# Interface edits in a minibinder against WhiB

The target was the transcriptional regulator WhiB from Actinomycetota.

Target sequence: MTSSSLVLNVSTEPVQNDDWRRVASCRDTDPDLFFPVGTTGPAIEQIESAKAVCRTCEAQVPCLEFALSTNQDSGIWGGTSEEERRKLRRQWLARRRAQAAS

Starting binder sequence: NLNREIVEFHLRHFVAFLKRAEKEKLGLFDEEARRKAREILRAIKRNLGRPIESLSFEEIKEFVREVLPLLSGSNRRQVEKFLRFVEENQ

Computed backbone of the complex, before any changes:
Amino acid sequence: MTSSSLVLNVSTEPVQNDDWRRVASCRDTDPDLFFPVGTTGPAIEQIESAKAVCRTCEAQVPCLEFALSTNQDSGIWGGTSEEERRKLRRQWLARRRAQAAS
Amino acid sequence: NLNREIVEFHLRHFVAFLKRAEKEKLGLFDEEARRKAREILRAIKRNLGRPIESLSFEEIKEFVREVLPLLSGSNRRQVEKFLRFVEENQ
Repeated sequence: MTSSSLVLNVSTEPVQNDDWRRVASCRDTDPDLFFPVGTTGPAIEQIESAKAVCRTCEAQVPCLEFALSTNQDSGIWGGTSEEERRKLRRQWLARRRAQAAS
Repeated sequence: NLNREIVEFHLRHFVAFLKRAEKEKLGLFDEEARRKAREILRAIKRNLGRPIESLSFEEIKEFVREVLPLLSGSNRRQVEKFLRFVEENQ
């Protein structure tokens, strides 16, 4: 498949004191939790555990927006699995097209 | 200091991504892919045996530069952007 691993996209300017990355709950969690191998068996528990961390995260919304805008196709971001995020990406693109048309 | 937190965030997630992605490649019949995967995983072990927050910007750049030639496509481009971000904000 094409593009993966856009995790290092740091193009945001300027960095402000309220940047969501400063308050994301995953900062205090082992990041390997958010990159499960597969979607069946033991991975199901890992995915649910990662989502549980994201459900209480103050940065959930901007984290998801980051993942959608940078097309993060791997990992759990903003409480979403890879499959869920593919659906949300289609919706995100449609919103971007509607905004550009207005 | 704010930029340091941003660098740490992305580096932590990048390392986790790499570990998963490269471990999967160890099961391929493609010898070149396996060789590169082993090199990347060795680079992680060598450079990140300490907590990421304890690494200097120079140590972070050294790790990223070691991995860069082993990457392809958009991964390489993103790593180059990350290096520029670190250089401009240290």

All structures and changes in binding were predicted by computation, and none was measured in the laboratory.

## Helix 1 and the surface around target Phe35

The first mutant carried Leu2Trp/Asn3Trp/His13Ile in the binder's first helix. Leu2 had rested against target Val15, Asn17 and Arg22, Asn3 had grazed target Val15, and His13 had contacted target Phe35 and Trp77. The edits greatly weakened predicted binding, and the starting design remained the current lead. No reliable binding geometry emerged, so the added bulk and the lost ring could not be judged separately.

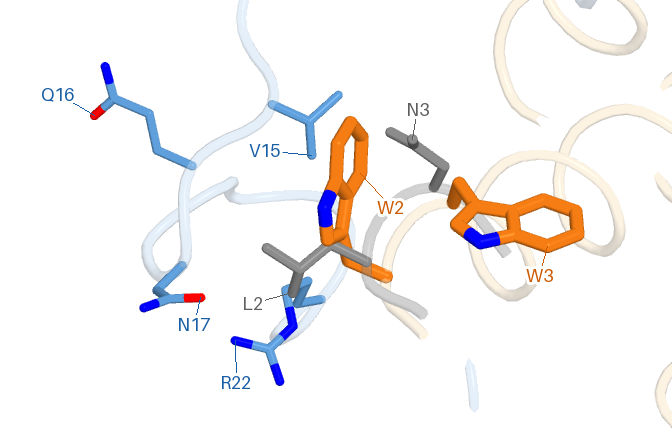
Leu2Trp/Asn3Trp overlaid on the earlier pose, with old side chains gray, new ones orange, and target Val15, Gln16, Asn17 and Arg22 blue. Dashes in these pictures mark polar contacts in a single prediction; the discussion ignores those that don't recur across predictions.

His13Phe/Lys19Asn/Gly49Ile changed the same histidine, a lysine salt-bridged to target Asp32, and a loop glycine without stable target contact. With these edits, the binder was predicted to bind more tightly and became the current lead. Phe13 nestled against target Cys26, Pro31, Phe34 and Phe35, Asn19 hydrogen-bonded to target Asp32, and Ile49 stayed uninvolved. The binder also shifted, bringing its Phe9 against target Ala24 and Cys26 while losing some packing near its N-terminus. A nonpolar ring plausibly suited this hydrophobic patch, although its contribution was not isolated.

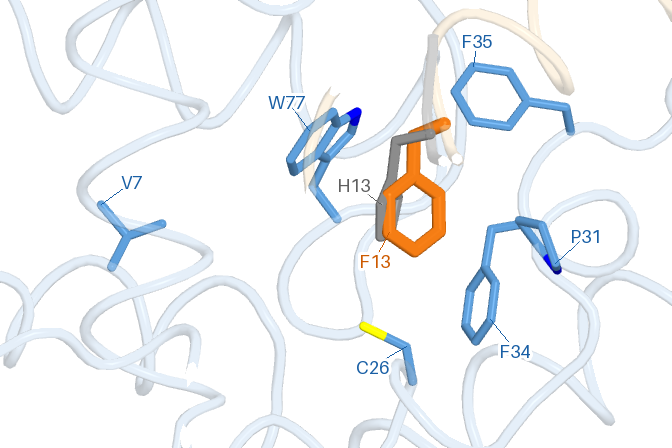
His13Phe beside target Cys26, Pro31, Phe34, Phe35 and Trp77.

Arg20Glu/Phe85Leu followed. Arg20 had lain along target Phe35, Pro36 and Val37, hydrogen-bonded to the target's Ser74 and Pro36 backbone, and paired with its Glu82. Phe85, in helix 4, had touched target Phe66. Once the edits were introduced, the design became a tighter predicted binder and was carried forward. Leu85 kept the Phe66 contact, while Glu20 still met Phe35 and Val37 but put a negative charge near Glu82. These contacts did not explain the gain.

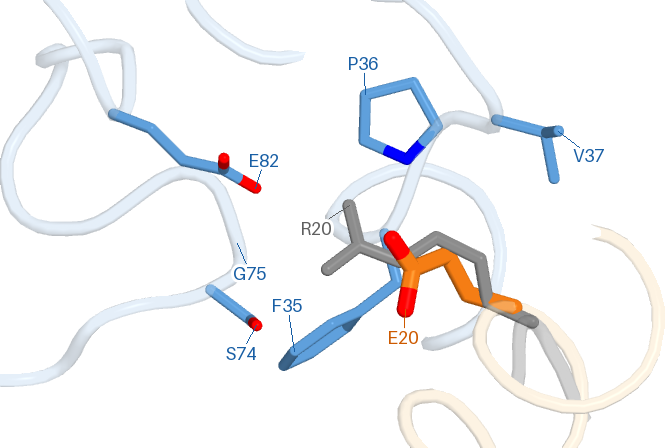
Arg20Glu beside target Phe35, Pro36, Val37, Ser74 and Glu82.

Phe9Asp/Arg77Asn replaced a helix 1 ring seated against target Trp20, Arg21, Ala24, Cys26 and Arg27, and a helix 4 arginine that brushed target Asp73. The pair sharply weakened predicted binding and was dropped. The binder could not be placed reliably. A small, charged aspartate probably could not replace the ring's broad packing, even with arginines nearby.

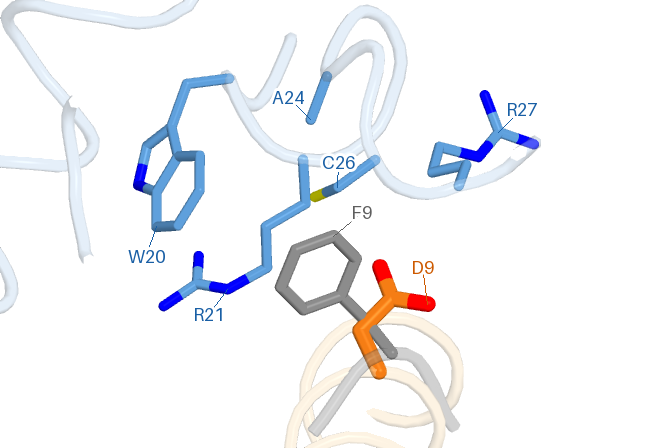
Phe9Asp overlaid on the earlier pose, with target Trp20, Arg21, Ala24, Cys26 and Arg27.

Glu5Asp/Ala16Leu shortened a glutamate paired with target Arg22 and enlarged an alanine lying against target Pro31, Asp32 and Phe35. With both edits, the binder was expected to bind far less tightly than the current lead. Its position was uncertain, but leucine may have crowded a close fit, and aspartate may have fallen short of Arg22.

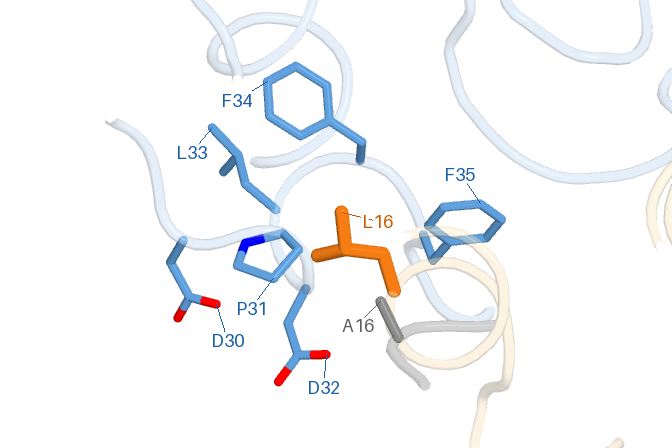
Ala16Leu overlaid on the earlier pose, with target Asp30 through Phe35.

Asn19Lys/Glu20Lys/Glu22Ala altered the asparagine bonded to target Asp32, the glutamate near target Glu82, and a helix 1 glutamate with no lasting target contact. Once they were introduced, the design became a tighter binder in the prediction and took over as the current lead. Lys19 formed a salt bridge with target Asp32. Lys20 formed another with target Glu82, hydrogen-bonded to target Ser74 and lay along target Phe35 to Val37. Better charge matching with this acidic surface was the likely reason.

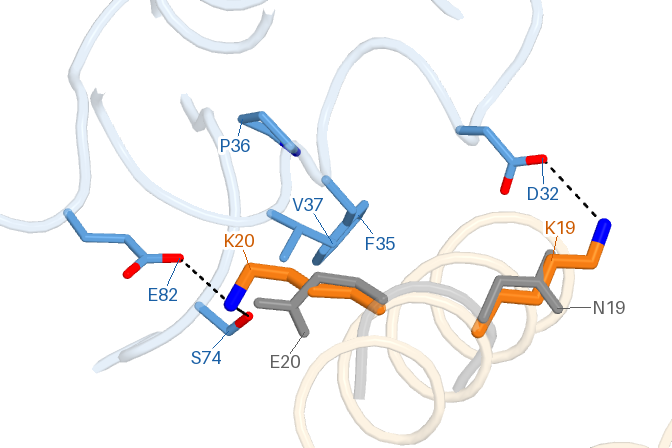
Asn19Lys/Glu20Lys beside target Asp32, Phe35, Val37, Ser74 and Glu82.

Ile6His/Ala16Leu changed an isoleucine resting on target Arg21 and the alanine facing target Pro31, Asp32 and Phe35. The edits severely weakened modelled binding and were discarded. No dependable complex was obtained. The recurrence of Leu16 suggested limited room there, though the more polar His6 could also have contributed.

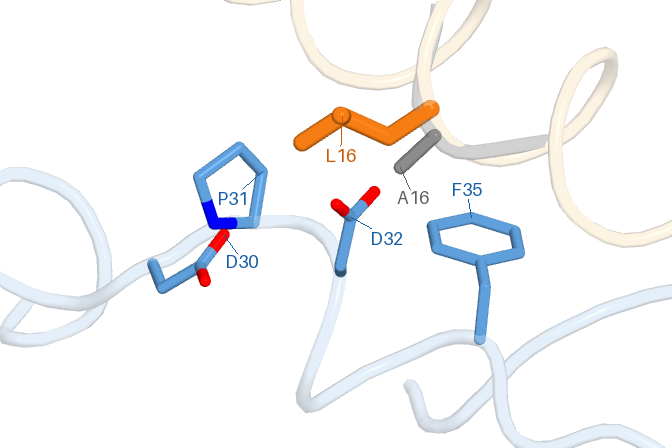
Ala16Leu overlaid on the earlier pose, with target Asp30, Pro31, Asp32 and Phe35.

## Helix 4 and the N-terminal end of helix 1

Phe13His/Leu48Phe/Gln78Glu spanned three helices. Phe13 had occupied the patch around target Phe34, and Leu48, in helix 2, had made no stable target contact. Gln78, in helix 4, had touched target Gln72 and hydrogen-bonded to the target's Asp73 and Asn71 backbone. With these edits, the binder was predicted to bind about as tightly, and the current lead was retained. His13 touched only target Phe35, Phe48 stayed uninvolved, and Glu78 bonded to the backbone of target Asp73 despite their like charges. Histidine thus seemed an acceptable ring at position 13.

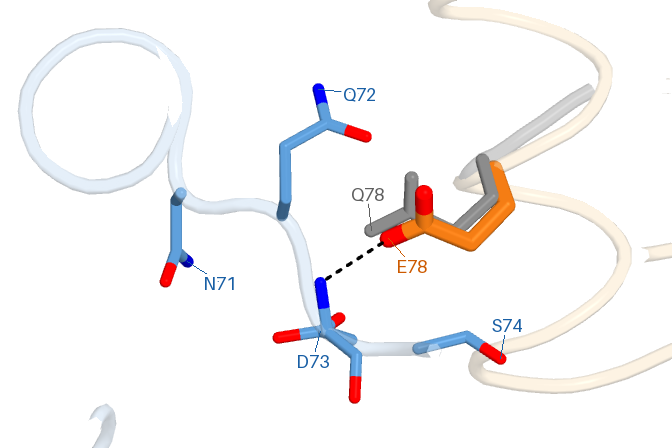
Gln78Glu beside target Asn71, Gln72, Asp73 and Ser74.

Leu2Arg/Lys19Arg replaced a leucine touching target Asp19 and the lysine paired with target Asp32. The resulting design was computed to be neither a tighter nor a weaker binder and was not kept. Arg19 preserved the salt bridge. Arg2 touched target Asp18 and paired with target Asp19, but repulsion from target Arg22 may have offset that gain.

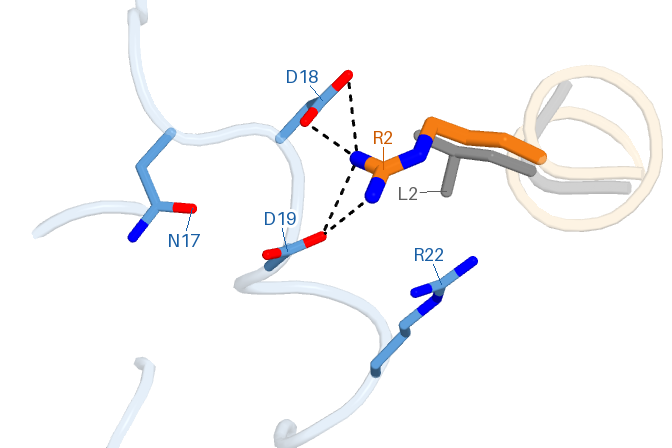
Leu2Arg beside target Asn17, Asp18, Asp19 and Arg22.

Leu2Thr/Phe9Ile changed that leucine again, along with the ring spanning target Trp20, Arg21, Ala24, Cys26 and Arg27. The edits weakened predicted binding relative to the current lead. Thr2 hydrogen-bonded to target Arg22, while Ile9 reached only target Arg21 and Arg27. Hydrophobicity alone seemed insufficient at position 9, where the branched side chain covered less surface than the flat ring.

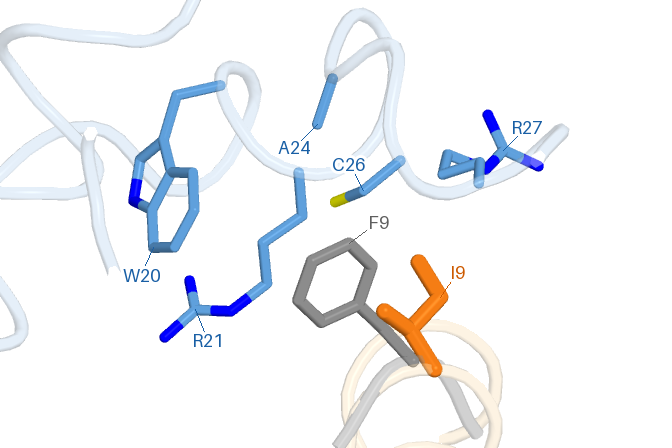
Phe9Ile beside target Trp20, Arg21, Ala24, Cys26 and Arg27.

Phe9Ser/Phe13Val/Glu24Asn removed both rings that met target Cys26 and its neighbours, plus a glutamate that skimmed target Val37. With these edits, the binder was expected to bind much less tightly, and they were dropped. No trustworthy placement was found. The smaller side chains probably left much of the target's nonpolar surface uncovered.

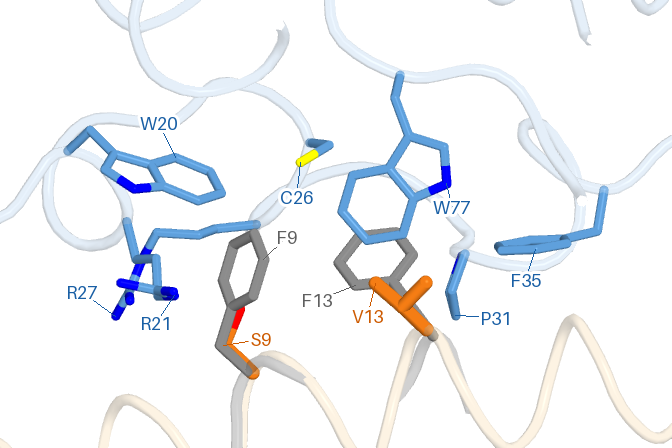
Phe9Ser/Phe13Val overlaid on the earlier pose, with target Trp20, Arg21, Cys26, Pro31, Phe35 and Trp77.

## The target loops around Val37 and Asp73

Phe13Ser/Lys20Met/Lys81Gln altered the ring beside target Phe34, the lysine paired with target Glu82, and a helix 4 lysine bonded to the backbone of target Thr70 and Asn71. Once the edits were made, the design became a far weaker predicted binder than the current lead. Its contacts could not be assigned, but losing aromatic packing and polar interactions together was a plausible cause.

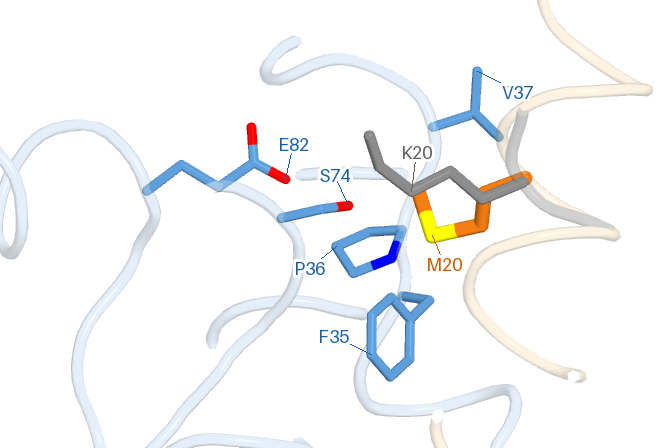
Lys20Met overlaid on the earlier pose, with target Phe35, Pro36, Val37, Ser74 and Glu82.

Lys20Arg/Asn75His exchanged the lysine that engaged target Ser74 and Glu82, and a helix 4 asparagine without steady target contact. The edits had no appreciable effect on predicted binding and were not retained. Arg20 reproduced the lysine's contacts and added a hydrogen bond to the backbone of target Pro36, while His75 only grazed target Ser74. Either long, positive side chain apparently served.

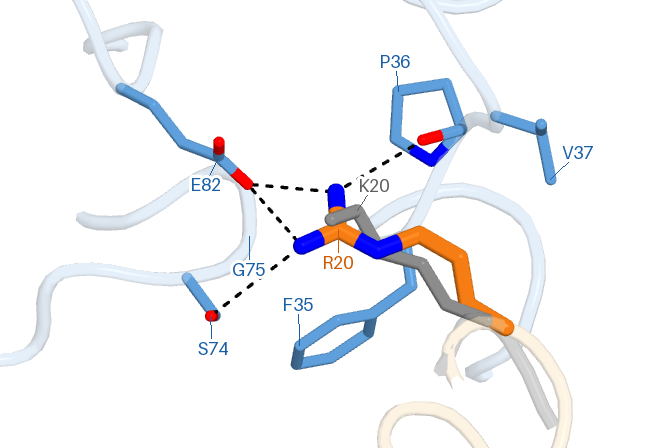
Lys20Arg beside target Phe35, Pro36, Val37, Ser74 and Glu82.

Phe13Tyr/Lys20Leu/Gln78Arg changed the binder's partners for target Phe34, Glu82 and Asp73, respectively. With this combination, the binder was predicted to bind far less tightly than the current lead. The binding geometry was unresolved. Tyrosine's hydroxyl may have fitted poorly in the nonpolar patch, and leucine could not form a salt bridge, but no edit was tested alone.

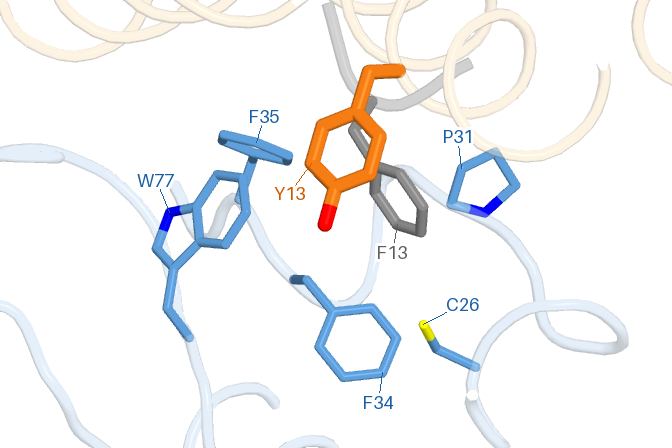
Phe13Tyr beside target Cys26, Pro31, Phe34, Phe35 and Trp77.

Phe13His/Lys23Arg/Gln78Met replaced the same ring, a helix 1 lysine resting on target Val37, and the glutamine bonded to target Asn71 and Asp73. Once these were introduced, the design was neither a tighter nor a weaker predicted binder, and the current lead stood. His13 again met only target Phe35, Arg23 stayed on Val37, and Met78 lay along target Gln72 to Ser74. That packing, and a new salt bridge from binder Lys81 to target Asp73, may have compensated for the lost hydrogen bonds.

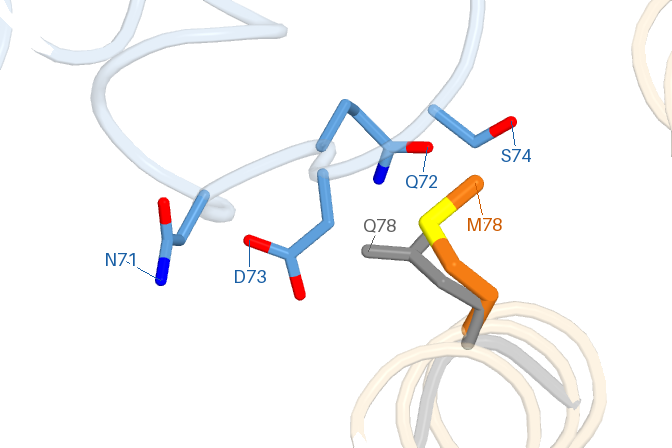
Gln78Met beside target Asn71, Gln72, Asp73 and Ser74.

Phe13Ile/Lys20Val/Lys23Met changed the ring on target Phe34 and Phe35 and both lysines touching target Val37. The edits greatly weakened computed binding and were discarded. The binder had no well-defined position. As in earlier mutants, losing the ring at position 13 was a likely factor, here confounded with loss of the partner for target Glu82.

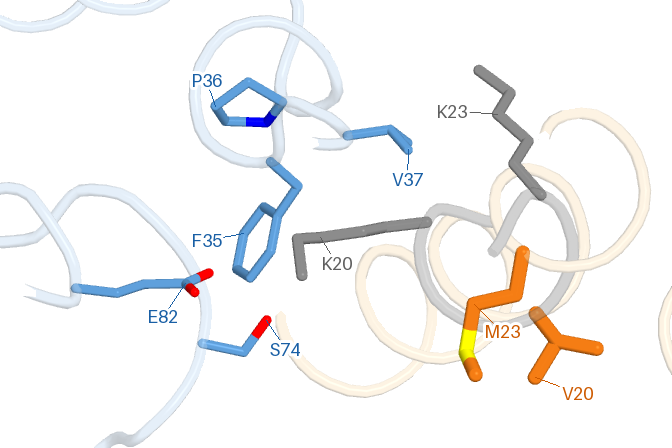
Lys20Val/Lys23Met overlaid on the earlier pose, with target Phe35, Pro36, Val37, Ser74 and Glu82.

Ala16Gln/Gln78Tyr enlarged the alanine against target Pro31, Asp32 and Phe35 and the glutamine along target Asn71 to Asp73. With these edits, the binder was predicted to bind less tightly than the current lead. Gln16 kept the alanine's neighbours, Tyr78 moved to target Phe35 and Ser74, and binder Lys19 lost its salt bridge to target Asp32. Bulk at position 16 may have disturbed that pairing, though the hydrogen bonds lost at position 78 could also have mattered.

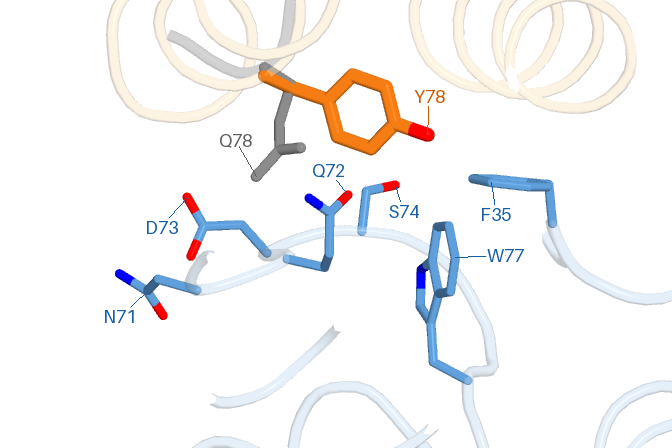
Gln78Tyr beside target Phe35, Asn71, Gln72, Asp73, Ser74 and Trp77.

## The whole interface

The best design came from the sixth mutant and was predicted to bind far more tightly than the start, with a confidently modelled interface. Its net edits were His13Phe/Arg20Lys/Glu22Ala/Gly49Ile/Phe85Leu, position 19 having returned to lysine.

Final binder sequence: NLNREIVEFHLRFFVAFLKKAAKEKLGLFDEEARRKAREILRAIKRNLIRPIESLSFEEIKEFVREVLPLLSGSNRRQVEKFLRLVEENQ

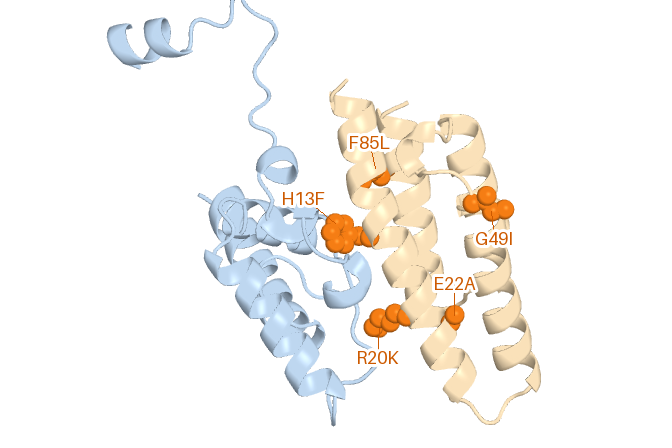
The final complex, with the target pale blue, the binder pale orange, and side chains that differ from the start as orange spheres.

Because every mutant combined edits, the preferences at single positions remained inferences. The predictions favored an interface carried by binder helix 1, with phenylalanine at position 9 against target Trp20 and Cys26, phenylalanine or histidine at 13 against target Phe35, and a small alanine at 16. They also favored lysine or arginine at 19 and 20, facing target Asp32 and Glu82, although an earlier lead managed without either charge. Binder position 2 accepted leucine or arginine. In helix 4, position 78 accepted glutamine, glutamate or methionine, and leucine at 85 sufficed against target Phe66. The predictions disfavored designs with a nonaromatic residue at 9 or 13 or a larger one at 16. Tyrosine at 13 and nonpolar residues at 20 also warranted caution, though they appeared only alongside other suspect edits.